# Antibody changes against a D-alanyl carrier protein

The target is a D-alanyl carrier protein from Verrucomicrobiota: MSTSFSEKVLQLVASVAETDEVRTNLDLPLYDNQLFDSIRTVELMIRIEEEFGLKISPAEFERENWLTPRKIIADLERRLQVKV

The starting antibody Fv, numbered sequentially along each chain, is: VH: DVQLQESGPSLVKPSQTLSLTCSVTGDLIALDGWSWIRKFPGNRLEYMGYVDWDGNTYYNPSLKSRISITRDTSKNQYYLDLNSVTTEDTATYYCANLNDVYWGQGTLVTVSA VL: DIVLTQSPATLSVTPGNSVSLSCRASQSTGKNLHWYQQKSHESPRLLIKFASYRASGIPSRFSGSGSGTDFTLSINSVETEDFGMYFCQQRRGFTFTFGGGTKLEIK

Here is the predicted structure of the unmutated complex.
Amino acid sequence: MSTSFSEKVLQLVASVAETDEVRTNLDLPLYDNQLFDSIRTVELMIRIEEEFGLKISPAEFERENWLTPRKIIADLERRLQVKV
Amino acid sequence: DVQLQESGPSLVKPSQTLSLTCSVTGDLIALDGWSWIRKFPGNRLEYMGYVDWDGNTYYNPSLKSRISITRDTSKNQYYLDLNSVTTEDTATYYCANLNDVYWGQGTLVTVSA
Amino acid sequence: DIVLTQSPATLSVTPGNSVSLSCRASQSTGKNLHWYQQKSHESPRLLIKFASYRASGIPSRFSGSGSGTDFTLSINSVETEDFGMYFCQQRRGFTFTFGGGTKLEIK
Repeated sequence: MSTSFSEKVLQLVASVAETDEVRTNLDLPLYDNQLFDSIRTVELMIRIEEEFGLKISPAEFERENWLTPRKIIADLERRLQVKV
Repeated sequence: DVQLQESGPSLVKPSQTLSLTCSVTGDLIALDGWSWIRKFPGNRLEYMGYVDWDGNTYYNPSLKSRISITRDTSKNQYYLDLNSVTTEDTATYYCANLNDVYWGQGTLVTVSA
Repeated sequence: DIVLTQSPATLSVTPGNSVSLSCRASQSTGKNLHWYQQKSHESPRLLIKFASYRASGIPSRFSGSGSGTDFTLSINSVETEDFGMYFCQQRRGFTFTFGGGTKLEIK
């Protein structure tokens, strides 16, 4: 069974945040709920590079784009379209 | 190329504050997180803490009453202050970025009367 | 705190032979376990991130495996430049900790 891009991203976000709530609440505030912080942000960046080949440096990072699972998916979709 | 360079005193007396500077070139410190790590005699490493791109800090609980990590984005530098040092704080101190890809060369600080 | 126990403390090897270095965690780290090399008079160098991903520029003779509490760094066909200290580090716990190190030395 192939897994959609958004499902793969949510699997990573759920793993980093240590909760499956991100799979059902795409508007869950990740930083305001202390599910993400700077070290978990770096962890997600690294795992995205390993999973998708997409390198995200801290210089390219804007926290506003990663506030929720929905925003993370949208940011990664945008970055992949720019690479294409 | 990102380069990190530690600077500060090589000798500090017990009970004083150890103050170190990490100067960063090749990247803006406002856009990454930055950490301090030390290596004791006998090859034991200790992660001391970091400051992130929002200015939030994390400190090793064993040091939390004594440690302060700050930054000055206009000088592209970040700092370690360790209060009330003892001879047990003698170590080589390293600065590094948060994912530990870039390291300074290290500076030996001896705490001795 | 998560305690990392590295074994052996010293490993003597003839260049060309292969070795494995062990890191055991007192609590699960998932895959949040990293390996560093430190040669004499040098800064630590990141070798392996997240248990198994080689850092940029690291030769393919280095590989990592494991998850949870038991981790291994493997070096196939050790070269003379590989001698030095090897440390594991975990970043799952609230306090980031290092193992005590394994010294890799010429036999």

All structures and statements about binding here come from computation, not from experiment.

## Heavy Leu31→Ile + heavy Leu98→Ser

Heavy Leu31 in CDR-H1 touches target Ala59, while heavy Leu98 in CDR-H3 rests against target Ser38, Ile39 and Val42. By the model, this mutant is less likely to bind than the start, which remains the working design. It has no reliable pose. Serine may leave the hydrophobic patch poorly covered, but neither change is tested alone.

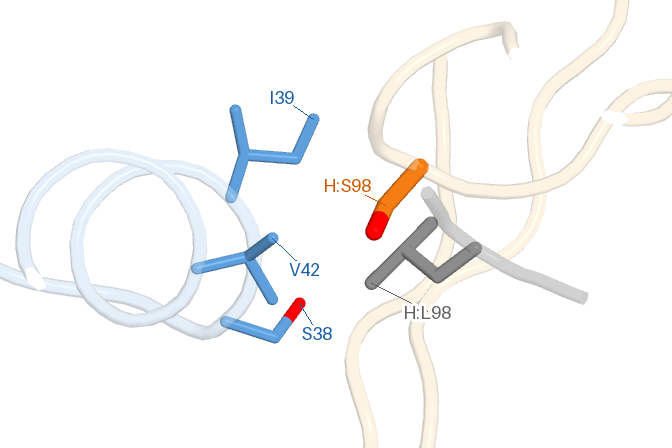
Heavy Leu98→Ser near target Ser38, Ile39 and Val42, with the old side chain gray, the new one orange and target residues blue. Throughout, dashed lines are the polar contacts of just the one model drawn; the discussion ignores those that don't recur across predictions.

## Heavy Tyr50→Trp + light Lys49→Asp

Heavy Tyr50 in CDR-H2 grazes target Ser38 and Ile39, and light Lys49, a framework residue, contacts target Ile46. The predicted chance of binding falls, so both changes are dropped. The model cannot place the mutant confidently; either the larger ring or the reversed charge could be responsible.

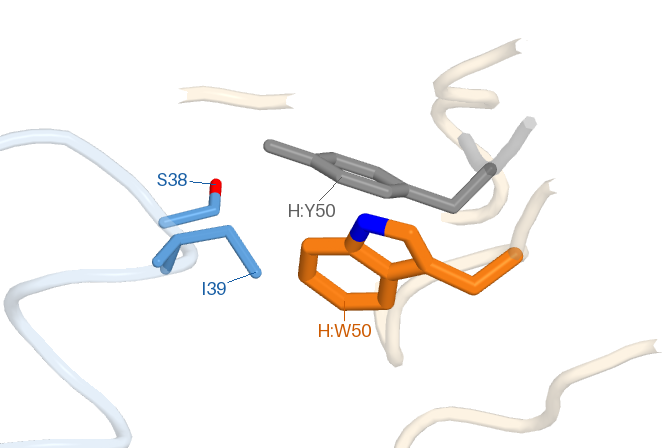
Heavy Tyr50→Trp beside target Ser38 and Ile39.

## Heavy Tyr50→Leu

Here the tyrosine skimming target Ser38 and Ile39 is replaced on its own. The model rates binding less likely, and tyrosine stays. No dependable pose emerges, so contacts cannot explain the loss.

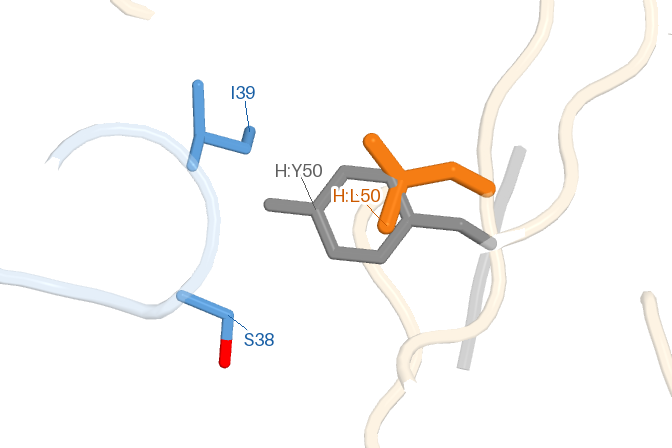
Heavy Tyr50→Leu beside target Ser38 and Ile39.

## Heavy Asp52→Ile

Heavy Asp52 in CDR-H2 lies against target Ser38 and hydrogen-bonds to it. The mutant is predicted less likely to bind and is set aside. Its pose is uncertain, but an isoleucine side chain cannot form that bond, a plausible cost.

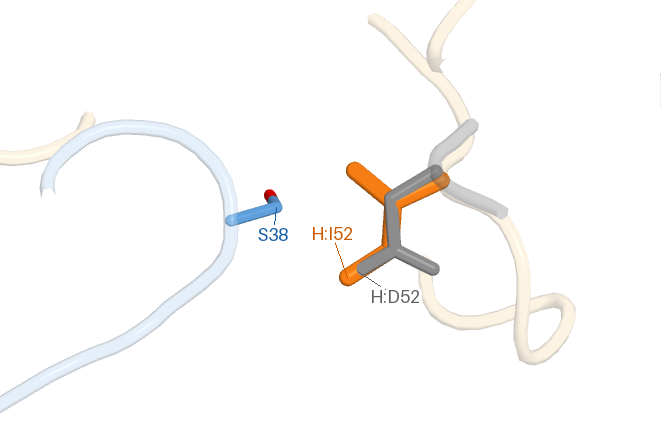
Heavy Asp52→Ile near target Ser38, with the mutant overlaid on the earlier pose.

## Light Tyr53→Asp + light Arg92→Thr

Light Tyr53 in CDR-L2 leans on target Glu50, and light Arg92 in CDR-L3 forms a salt bridge with target Glu18. Binding becomes less likely in the model, and neither change is kept. There is no trustworthy pose, though adding an acid and removing a base probably suits these glutamates poorly.

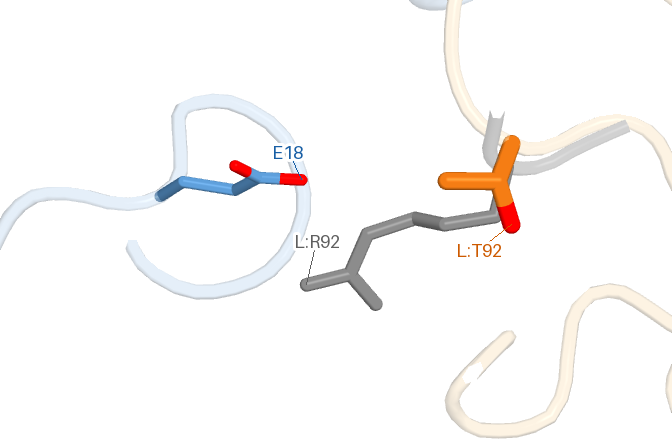
Light Arg92→Thr near target Glu18, with the mutant overlaid on the earlier pose.

## Light Tyr53→Ile + light Arg92→Gln

The same two residues, facing target Glu50 and Glu18, now both receive neutral replacements. This mutant is also less likely to bind by the model, and the start stands. Its placement is again unresolved. Since no acid is added, losing the ring or the salt bridge may be enough.

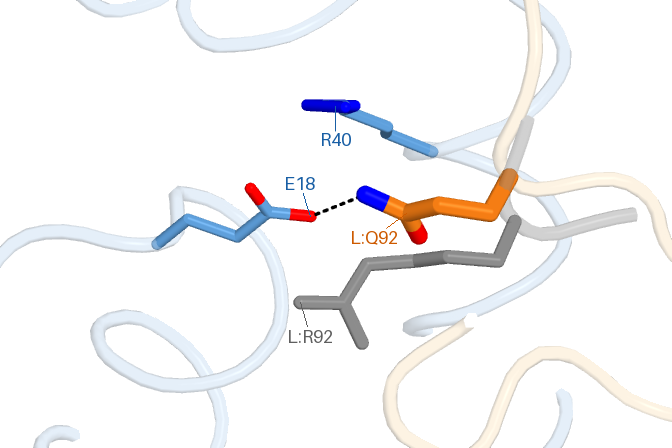
Light Arg92→Gln with target Glu18 and Arg40.

## Heavy Leu31→Asp + light Asn32→Lys

Heavy Leu31 contacts target Ala59, while light Asn32 in CDR-L1 only brushes target Glu43. The model finds this mutant far more likely to bind, and it becomes the working design.

Heavy Asp31 still touches Ala59. Light Lys32 forms salt bridges with target Glu18 and Glu43 and hydrogen-bonds to the target Val16 backbone, despite the like charge of target Arg40 nearby. Light Tyr53 gains contact with target Arg47 and a hydrogen bond to target Glu51, while heavy Asp54 loses its salt bridge to target Arg63. A cation between two acids is an attractive explanation, but the pair shares the credit.

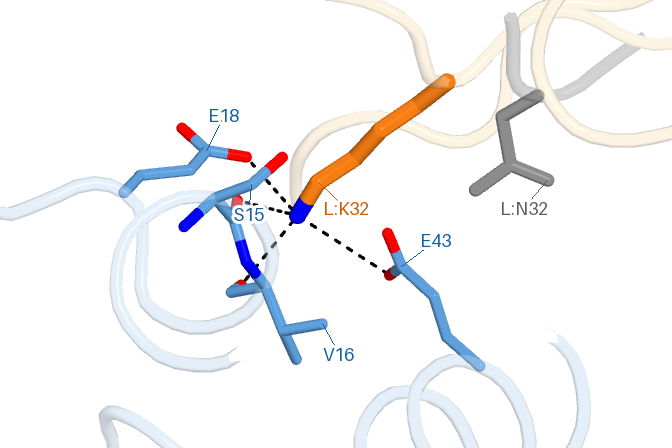
Light Asn32→Lys among target Ser15, Val16, Glu18 and Glu43.

## Light Arg92→Gln

The arginine paired with target Glu18 is now changed alone. Predicted binding becomes far less likely, so arginine is retained. Glutamine scarcely reaches Glu18, and light Tyr53 loses hold of target Arg47 and Glu51. Glu18 apparently needs this positive partner even with light Lys32 present.

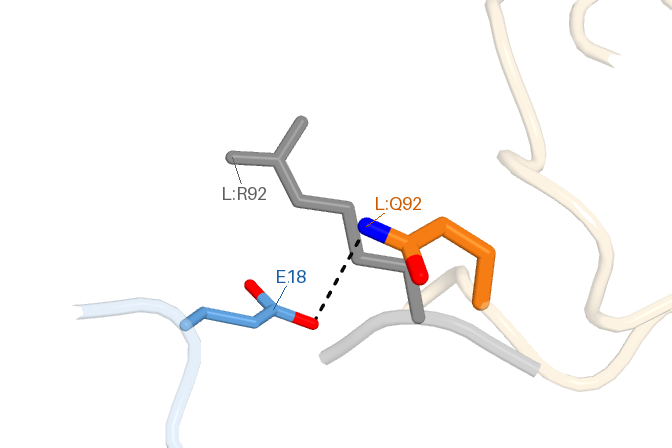
Light Arg92→Gln beside target Glu18.

## Heavy Asp52→Ser

Heavy Asp52 supplies a hydrogen bond to target Ser38. With serine, the model judges binding less likely, and the working design is unchanged. The shorter side chain makes only glancing contact and loses the bond. Taken with isoleucine, this suggests that the position needs both polarity and reach.

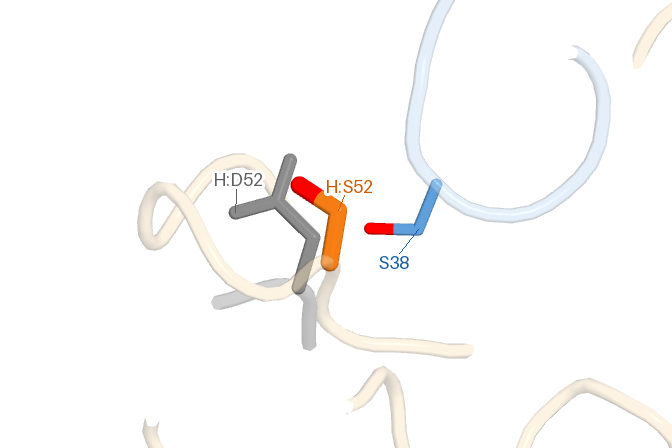
Heavy Asp52→Ser near target Ser38, with the earlier binder overlaid on the new pose.

## Heavy Asp32→Ile + light Phe96→Pro

Heavy Asp32 in CDR-H1 is barely in contact with target Pro58, and light Phe96 in CDR-L3 sits against target Ile39. The pair lowers the modelled likelihood of binding and is discarded. Both new residues keep those contacts, but light Lys49 and Phe50 leave target Ile46. Proline may reshape its loop, though the two effects cannot be separated.

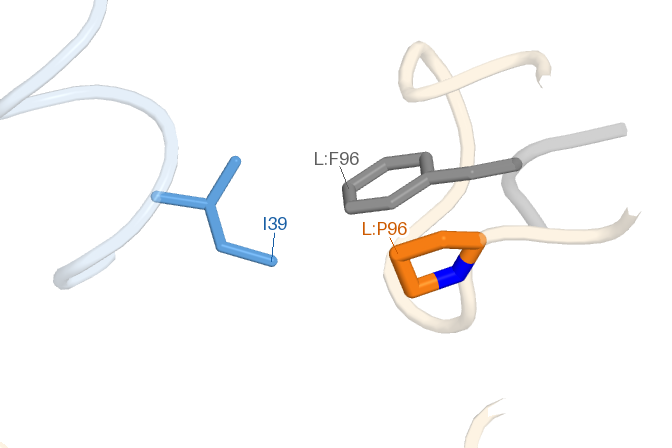
Light Phe96→Pro beside target Ile39.

## Light Lys31→Thr

Light Lys31 in CDR-L1 has no consistent target contact. The mutant is more likely to bind, by the model, and takes over as the working design. Threonine hydrogen-bonds to target Arg47, and heavy Asp54 regains its salt bridge with target Arg63. A neutral hydroxyl probably suits the neighboring arginine better than another positive charge does.

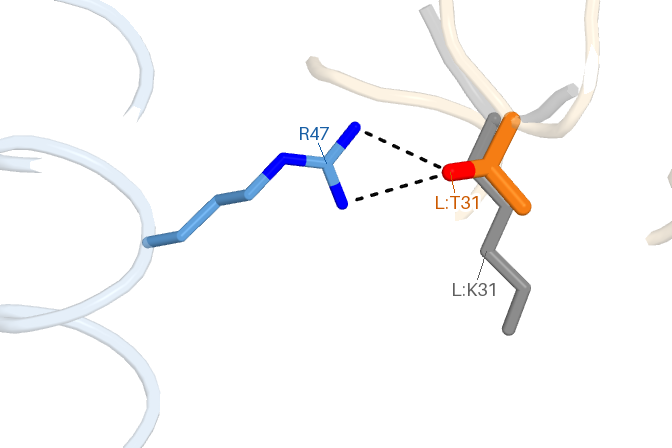
Light Lys31→Thr beside target Arg47.

## Heavy Gly33→Ile + light Thr29→Ile

Neither heavy Gly33 in CDR-H1 nor light Thr29 in CDR-L1 touches the target steadily. The predicted likelihood of binding rises, and both changes are carried forward. Heavy Ile33 now covers target Ser38, Ile39 and Val42, whereas light Ile29 still makes no lasting contact. Filling the space above a hydrophobic patch is a reasonable explanation, although an indirect contribution from light Ile29 remains possible.

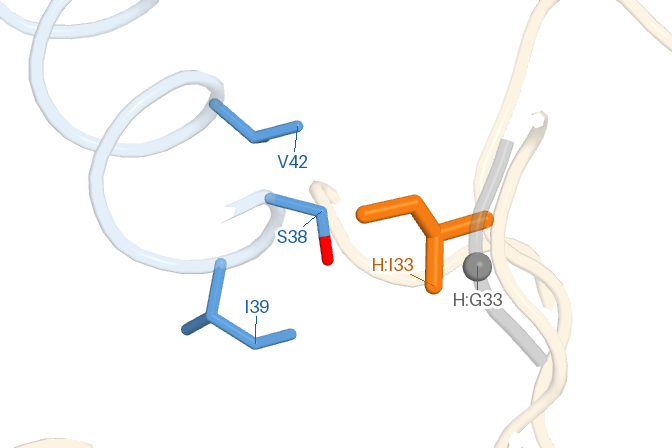
Heavy Gly33→Ile against target Ser38, Ile39 and Val42.

## Light Tyr53→Gln

Light Tyr53 now spans target Arg47, Glu50 and Glu51 and hydrogen-bonds to the last. Glutamine makes binding far less likely in the model and is rejected. Only the Glu50 contact survives, suggesting that polarity alone cannot replace a broad ring tipped with a hydroxyl.

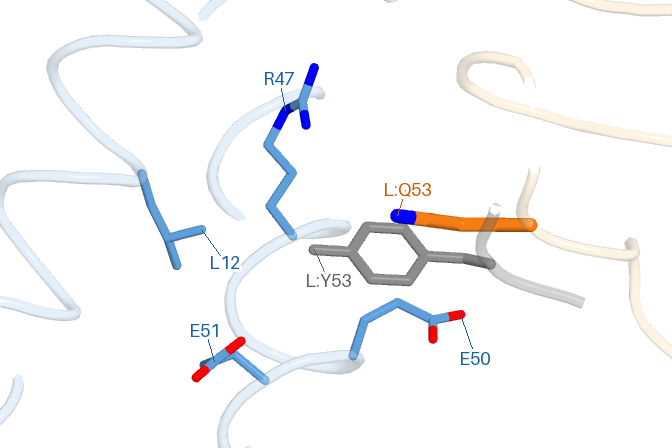
Light Tyr53→Gln with target Leu12, Arg47, Glu50 and Glu51.

## Light Tyr53→Met + light Arg91→Leu

The same tyrosine is changed along with light Arg91 in CDR-L3, which grazes target Arg40. This mutant is computed to be less likely to bind and is not kept. Methionine touches target Arg47 and Glu50 but misses Glu51, and leucine finds no steady partner. Light Lys49 also loses a salt bridge to target Glu50. Either change could account for the decline.

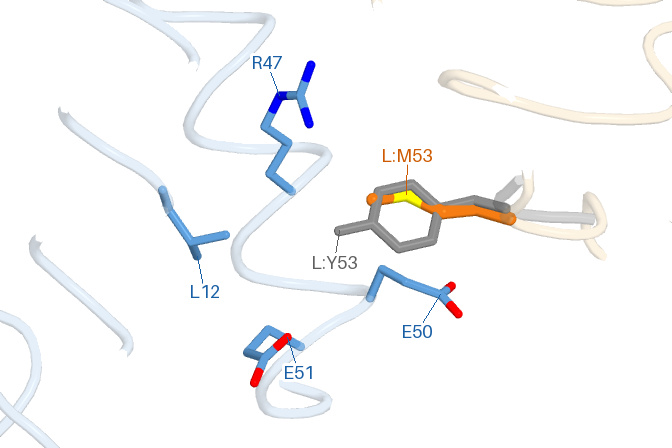
Light Tyr53→Met with target Leu12, Arg47, Glu50 and Glu51.

## Heavy Asn99→Tyr

Heavy Asn99 in CDR-H3 contacts target Ile46. The model considers the mutant about as likely to bind as the working design, which keeps asparagine. Tyrosine reaches target Val42 as well as Ile46, so added contact does not necessarily bring a predicted gain.

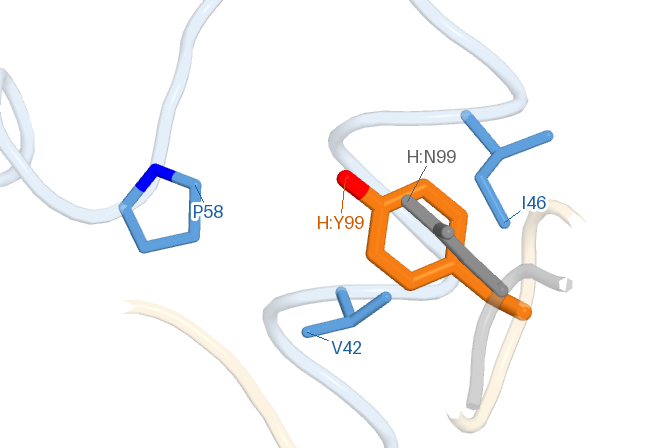
Heavy Asn99→Tyr with target Val42, Ile46 and Pro58.

## Light Tyr53→Trp

A larger aromatic replaces the tyrosine lying across target Arg47, Glu50 and Glu51. By the model, binding is less likely, so tyrosine remains. Tryptophan keeps Arg47 and Glu50 but loses Glu51, and light Thr31 no longer bonds to Arg47. Glutamine, methionine and tryptophan all miss the Glu51 hydrogen bond, which points to the placement of tyrosine's hydroxyl.

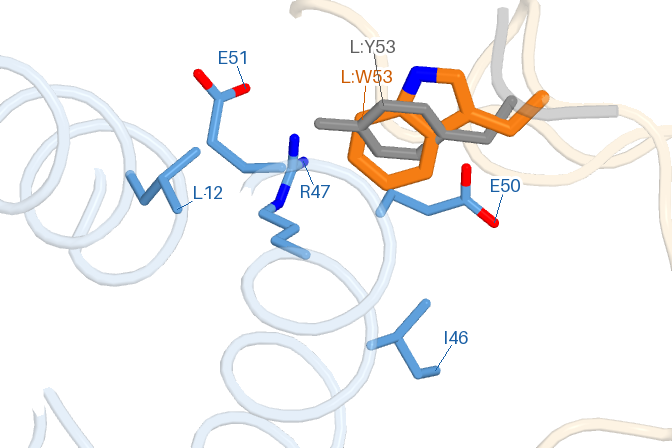
Light Tyr53→Trp with target Leu12, Ile46, Arg47, Glu50 and Glu51.

## Heavy Tyr50→Met

Heavy Tyr50 by now rests against target Ile39. This mutant is predicted more likely to bind and becomes the working design. Methionine preserves the contact, heavy Tyr58 joins it on Ile39, and the light Arg91 backbone hydrogen-bonds to target Arg40. A flexible, unbranched chain may let its neighbors settle better than leucine or tryptophan would, although those were tried in the starting background.

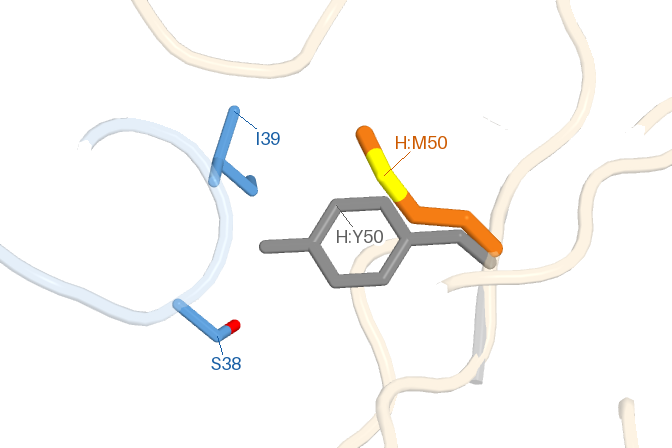
Heavy Tyr50→Met beside target Ser38 and Ile39.

## What the target wants from a binder

The best design combines heavy Leu31→Asp + Gly33→Ile + Tyr50→Met with light Thr29→Ile + Lys31→Thr + Asn32→Lys. It has a confidently predicted interface and, by the model, is far more likely to bind than the start.

Its sequence is: VH: DVQLQESGPSLVKPSQTLSLTCSVTGDLIADDIWSWIRKFPGNRLEYMGMVDWDGNTYYNPSLKSRISITRDTSKNQYYLDLNSVTTEDTATYYCANLNDVYWGQGTLVTVSA VL: DIVLTQSPATLSVTPGNSVSLSCRASQSIGTKLHWYQQKSHESPRLLIKFASYRASGIPSRFSGSGSGTDFTLSINSVETEDFGMYFCQQRRGFTFTFGGGTKLEIK

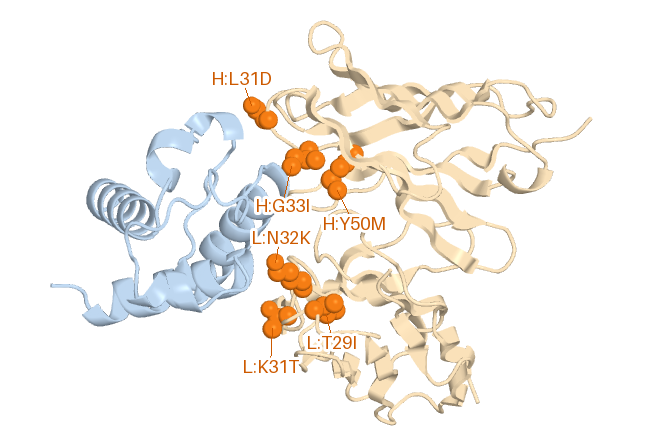
The final complex, with the target pale blue, the binder pale orange and side chains that differ from the start as orange spheres.

The predictions favor hydrophobic cover for target Ile39 and Val42, supplied by heavy Ile33, Met50, Trp53, Tyr58 and Leu98 and light Phe96. Beside that patch, target Ser38 suits a hydrogen-bond partner with the reach of heavy Asp52.

Around target Glu18 and Glu43, they favor long, positive side chains: light Lys32 meets both, and light Arg92 pairs with Glu18. Along the helix carrying target Ile46, Arg47, Glu50 and Glu51, the preferred design has a small hydroxyl at light 31, lysine at light 49, phenylalanine at light 50 and tyrosine at light 53.

The model argues against neutralizing light Arg92, replacing light Tyr53, giving up the hydrogen bond at heavy 52, or placing lysine at light 31 near target Arg47. Extra bulk at heavy 99 offers no predicted advantage.